The target is a DUF6036 domain-containing protein from Bacteroidota.

Target sequence: MPNLFNIDFLEFLQLLDKHEVDYLLVGGYAVILHGYGRSTGDMDLWINKTTQNYNKLKLVYQDFGVPVFSIDDFESEKIDVWSIGIEPRKIEILTKVSGLSFNEAFKNRLFLNLENFKVPYIDFEDLIKNKLTSGRFKDLADIEQLKKLKEN

Starting minibinder sequence: MRFLYESEKGRYYIFEPQGRNEKGEILWRIQLIYPPSGNPNIPDKGAADEADPDEVEDARELARDFARRSGEKAVFKAILNDEEYEEFVRSL

A model of the two together, with the target as the first chain:
Amino acid sequence: MPNLFNIDFLEFLQLLDKHEVDYLLVGGYAVILHGYGRSTGDMDLWINKTTQNYNKLKLVYQDFGVPVFSIDDFESEKIDVWSIGIEPRKIEILTKVSGLSFNEAFKNRLFLNLENFKVPYIDFEDLIKNKLTSGRFKDLADIEQLKKLKEN
Amino acid sequence: MRFLYESEKGRYYIFEPQGRNEKGEILWRIQLIYPPSGNPNIPDKGAADEADPDEVEDARELARDFARRSGEKAVFKAILNDEEYEEFVRSL
């Protein structure tokens, strides 16, 4: 596992842990962690949508050195994703994941142990539920591969 | 379609529609790109004539509000289709 995350991703994850942000690693990295080794161009982070969590995330942005979006933007129903950078070093912040509630998914979370901290990531069944609800071609392809690995 | 803006500090912001929320409002992805070392390949307005007028107007308002809150003035550069976006990214 020593090169799963590039340096920018490791720094961001370390900052999320340092500031005790409630989050889950989802998307392509979660697919990889559940055993389907495919490339991914970004790191998808599901952030719990609360004012307390925003205040913690703000500190992460400040320490990481990126412009902080406002509480109004965070609470807005018009902005779905905040991205930093471009593939293959793109970090994506989501506050909604189709088919799931954050509190329930967070209870089910798994942990990836890194040298100095843990990375919470989405459970297998929750990952499948999310991808089925999304229904994009890439998501359906991921479901097929993940199910084959589990059955075999 | 992606709506490309450039800030006074050389950062790029891309606004990309993702669909609509329950109120019928356009859902946006906002992407921050740090200043590149060189001059990226930006088409003159790009695919602007092909863009949905509702998305054009909503992106303009979103960019204005974002600039006011951040204190960072941003200037519209282009509307990029997928091919133009890939060329822009490769030139960074």

All structures and binding outcomes described here are computed predictions rather than measurements.

The first candidate, the R69K variant of the binder, is predicted to keep its affinity. In the binder's first helix, R69 rests against target S70 and forms a salt bridge with target D73. Lysine does the same, which suggests that either long, positively charged side chain serves here. With no clear advantage to lysine, R69 stays.

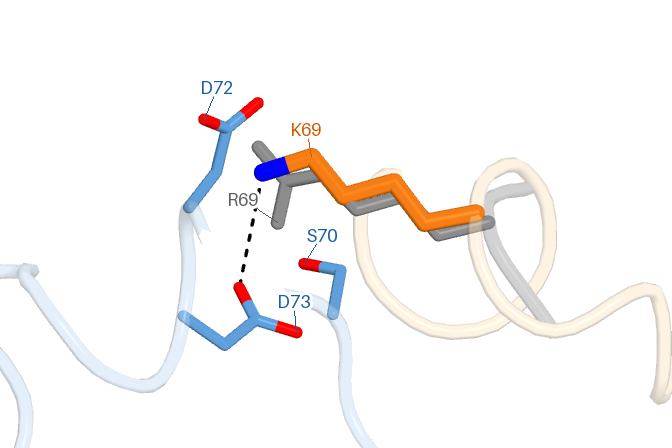
R69K beside target S70, D72 and D73, with the old side chain in gray, the new one in orange and target residues in blue. The close-ups each come from a single predicted structure, whose polar contacts are dashed; the text counts only contacts that most of the models share.

Predicted binding strength for the L27F variant seems level with that of the starting design. L27, on the binder's third strand, touches target K78 and D80, whereas phenylalanine touches only D80. Binder N21 also loses its hydrogen bond to the backbone of target E77, and binder E25 parts from target K78. These losses appear to cost little, but the substitution is not kept.

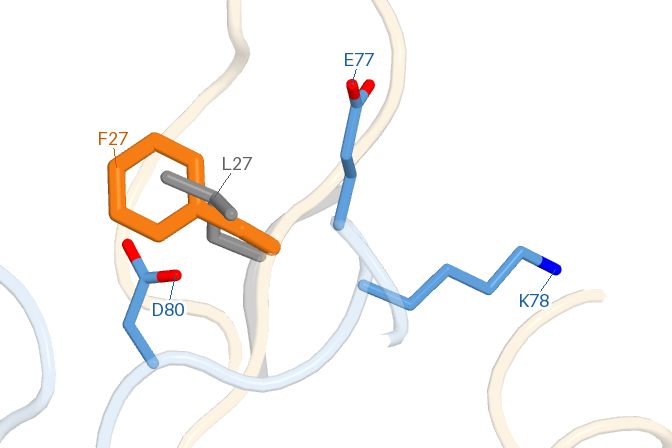
L27F with target E77, K78 and D80.

W28S seems to diminish modelled affinity sharply. This third-strand position hydrogen-bonds, backbone to backbone, with target K78 and D80, and serine preserves that pairing. Elsewhere, however, the salt bridges from binder R29 to target E92 and from binder D58 to target K78 disappear, as does the hydrogen bond from binder N21. The large tryptophan ring may support the binder's own structure and so position other side chains. W28 stays.

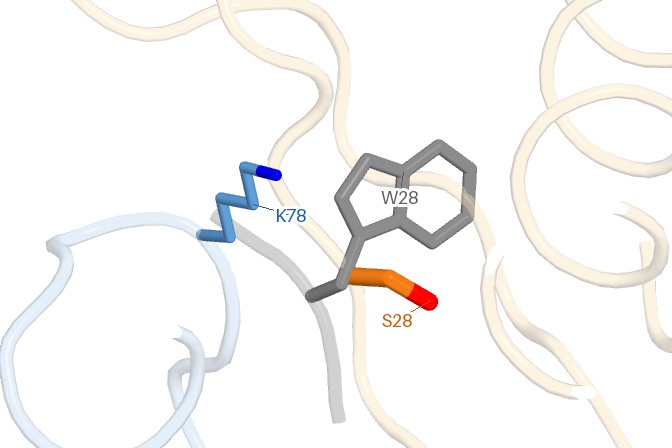
W28S with target K78.

After L32Y and R69Y together, predicted affinity for the target is greatly reduced. Beforehand, L32 on the binder's third strand nestles against target V66 and P67, a nonpolar patch suited to leucine, and binder R69 pairs with target D73. The candidate cannot be placed reliably on the target, so its contacts are unknown. Neither tyrosine can be blamed alone, and both are dropped.

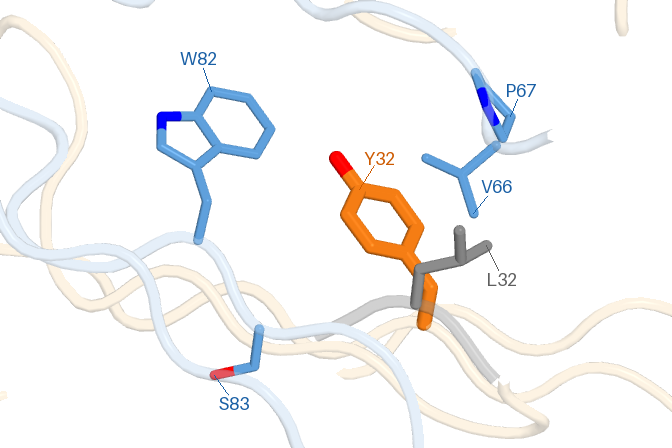
L32Y, laid onto the earlier design's pose, with target V66, P67, W82 and S83.

When I33W is applied, contact with the target is expected to weaken severely. I33, on the third strand, lies against target I86, as do binder V89 and L92. Tryptophan may be too bulky for this aliphatic cluster, although the candidate's placement is too uncertain to confirm that. I33 is retained.

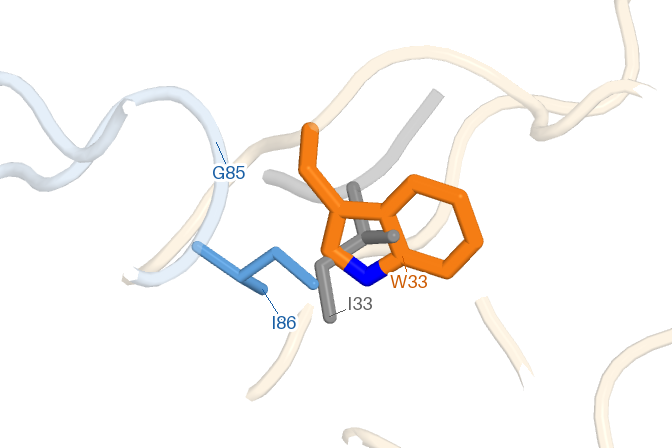
I33W with target G85 and I86.

Relative to the best design so far, still the starting sequence, I26L is predicted to be neutral for binding. Both isomers only graze target K78 from the third strand. The contacts of binder N21 and E25 lapse, as they do with L27F, again at little apparent cost. The substitution is not carried forward.

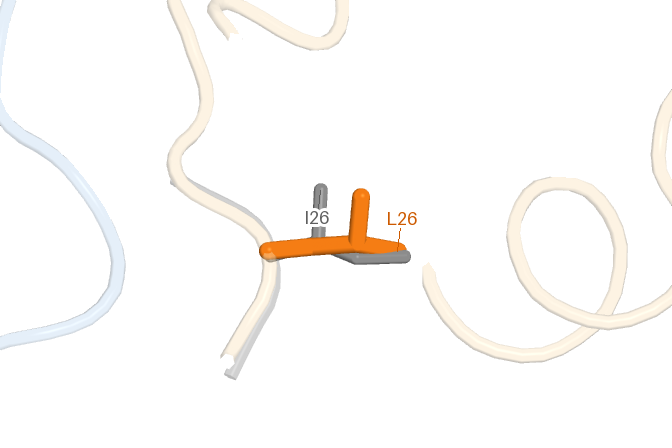
I26L, with no target residue close enough to be drawn.

The Q18I variant of the binder gains predicted affinity. Q18, on the second strand, has no stable contact with the target, while isoleucine reaches target V81. Bringing these branched hydrocarbons together probably shields nonpolar surface from water, outweighing the loss of the binder's N21 and E25 contacts. This candidate becomes the best design so far.

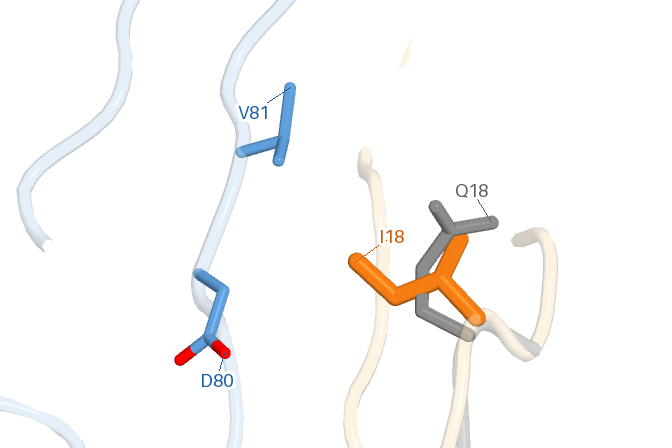
Q18I with target D80 and V81.

Computed binding strength for the variant with L27W and I30W seems far lower than for the best design so far. On the binder's third strand, W27 gives up target K78 but adds a hydrogen bond to target D80. Binder W30 keeps the contact with target I79 and the backbone pairing with target V81 and S83, and it also touches target W82. These contacts do not explain the loss, though either large ring might strain the fit. Both substitutions are discarded.

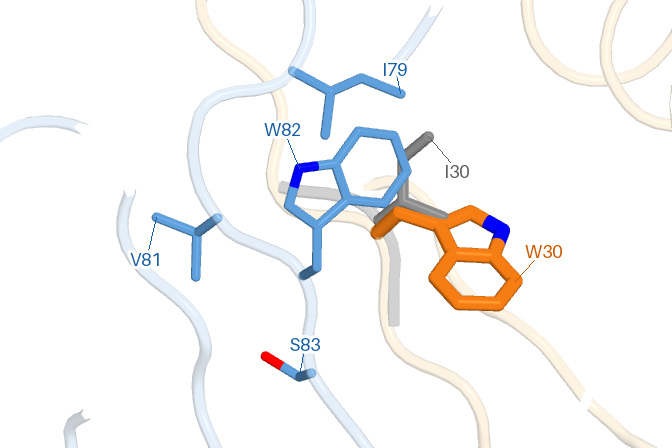
I30W with target I79, V81, W82 and S83.

Together, R29L and D58W seem to diminish predicted affinity greatly. On the third strand, leucine still touches target V81 but cannot replace the arginine's salt bridge to target E92. In the first helix, tryptophan removes the salt bridge to target K78 and finds no lasting partner. Lost charge pairing is a plausible cause, although the share of each substitution is unknown. Neither is kept.

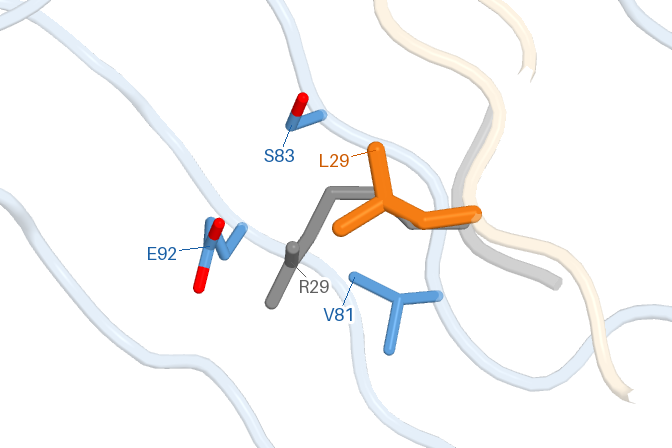
R29L with target V81, S83 and E92.

Modelled affinity for the target after L32R is much reduced. Arginine maintains the backbone pairing with target S83 and G85, stays against target P67 and even hydrogen-bonds to that proline's backbone. It loses target V66, however, and binder Y34 loses its hydrogen bond to the backbone of target G65. A charged group is probably costly beside this nonpolar patch. A preference for leucine would also fit the earlier candidate containing L32Y, and L32 stays.

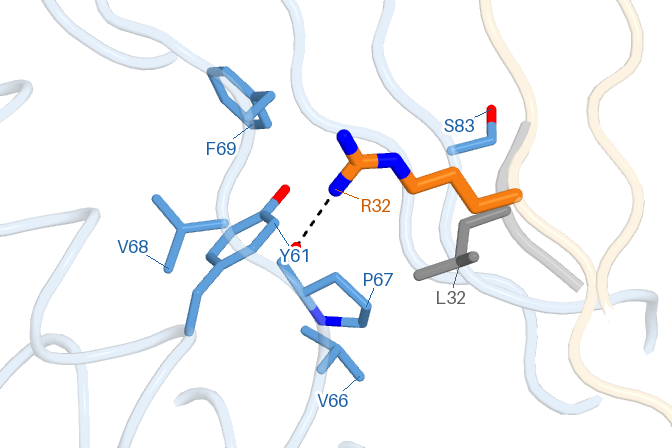
L32R with target Y61, V66, P67, V68, F69 and S83.

When L27V is applied, contact with the target is expected to strengthen. Valine touches target D80 and no longer reaches target K78, but nearby residues engage. Binder N21 regains the backbone of target E77, binder K23 forms a salt bridge with that glutamate, and binder E25 returns to target K78. Small, β-branched valine favors strand geometry and may settle this stretch of the binder in a way that leucine and the aromatic residues do not. L27V joins Q18I in the best design so far.

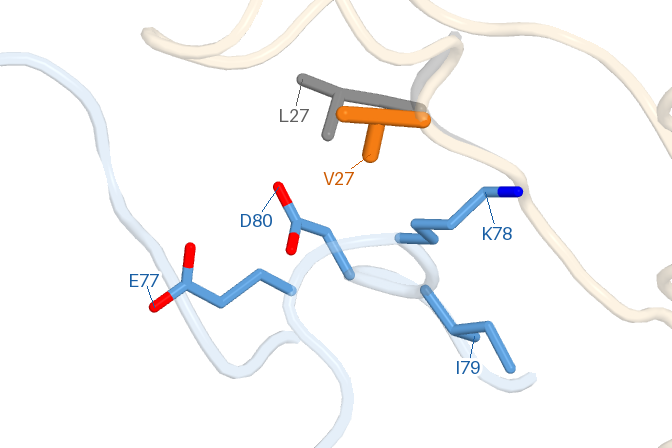
L27V with target E77, K78, I79 and D80.

Relative to that design, the combination of Q31E and R69Y is predicted to be detrimental to binding. On the third strand, glutamate gains a salt bridge to target K90 but gives up glutamine's contact with target S83 and its hydrogen bond to the backbone of target G85. Binder Y69 lies along target V68, F69 and S70, losing target D72 and the salt bridge to target D73. Binder I18 also leaves target V81. The new contacts apparently fail to repay the old, though the substitutions cannot be judged separately, and both are dropped.

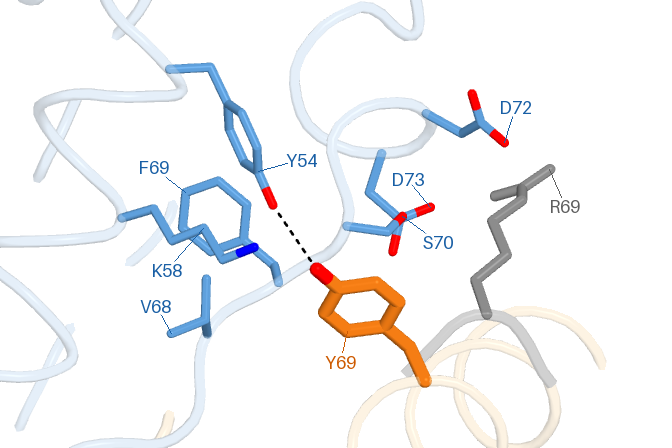
R69Y with nearby target residues including V68, F69, S70, D72 and D73.

The I14Y variant of the binder loses predicted affinity. Neither side chain at this second-strand position makes a persistent contact with the target, so the interface offers no explanation. The larger, more polar tyrosine may disturb the binder's own packing. I14 is retained.

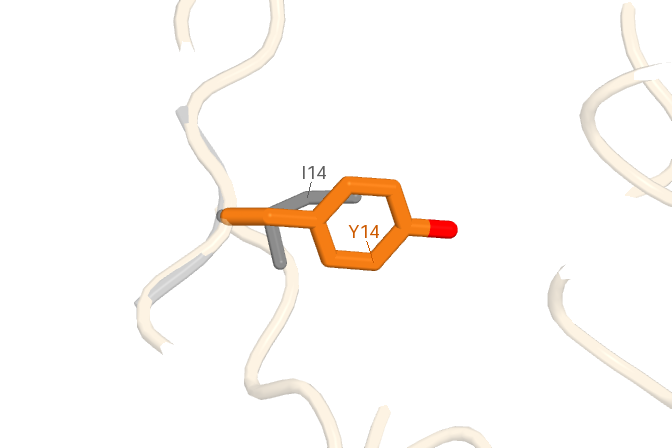
I14Y, with no target residue near enough to appear.

Modelled binding strength for the I26E variant seems lower than for the best design so far. Glutamate, like isoleucine, only brushes target K78. Binder V27 gains a contact with that lysine, but binder N21 and E25 disengage, and the salt bridge from binder D58 to target K78 breaks. The neutral I26L candidate also loses the N21 and E25 contacts while keeping the bridge, so the added negative charge may do its harm by upsetting that pairing. I26 stays.

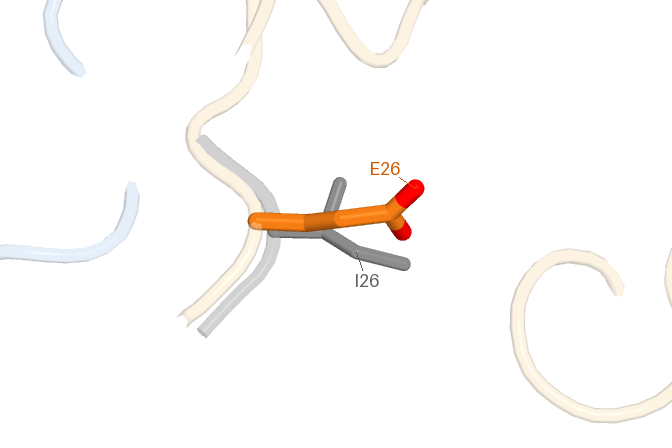
I26E, with no target residue within drawing distance.

Y34V and A67F together seem to enhance predicted affinity. In a binder loop, Y34 touches target V66, whereas valine makes no consistent contact. Position 67, in the binder's first helix, has no stable target partner as either alanine or phenylalanine. The contacts therefore do not account for the gain. Better packing within the binder is possible, but neither substitution can be credited alone, and both are carried forward.

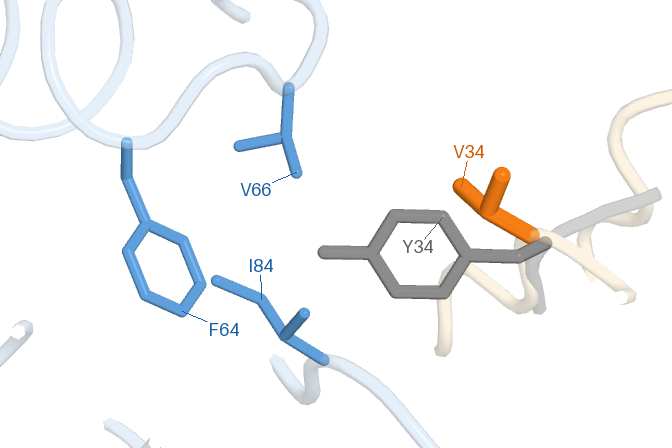
Y34V with target F64, V66 and I84.

The best design overall combines Q18I, L27V, Y34V and A67F. It is predicted to bind far better than the starting design, and its interface is modelled with confidence.

Final sequence: MRFLYESEKGRYYIFEPIGRNEKGEIVWRIQLIVPPSGNPNIPDKGAADEADPDEVEDARELARDFFRRSGEKAVFKAILNDEEYEEFVRSL

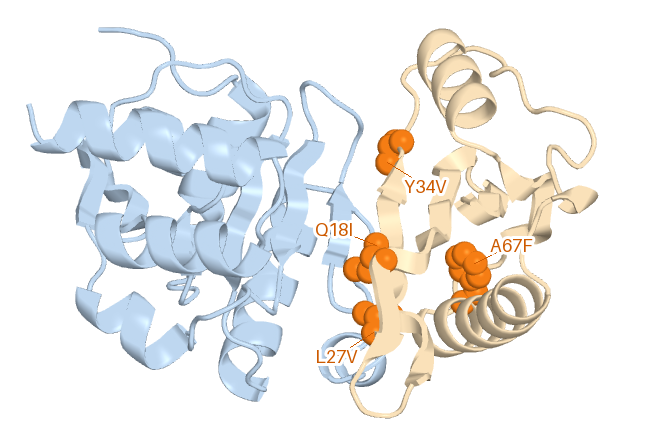
The whole final complex, with the target in pale blue, the binder in pale orange and the side chains that differ from the start as orange spheres.

Against this target, the predictions favor a binder whose third strand pairs, through the backbones of W28, I30 and L32, with target K78, D80, V81, S83 and G85. Around that pairing they favor aliphatic side chains of modest size: binder I18 against target V81, binder I30 against target I79 and W82, binder L32 against target V66 and P67, and binder I33 against target I86. Valine does best of the residues tried at binder position 27, while position 28 strongly prefers tryptophan to serine.

The favored designs also match the target's charges, with binder R29 facing target E92, binder D58 facing target K78, and arginine or lysine at binder position 69 facing target D73. They retain binder Q31 for its hydrogen bond to target G85. Within the binder, the predictions argue against arginine at 32, tryptophan at 33, paired tryptophans at 27 and 30, and combinations that remove those salt bridges. Binder positions with little or no target contact matter as well: the predictions favor isoleucine over tyrosine at 14, an aliphatic residue over glutamate at 26, and V34 together with F67.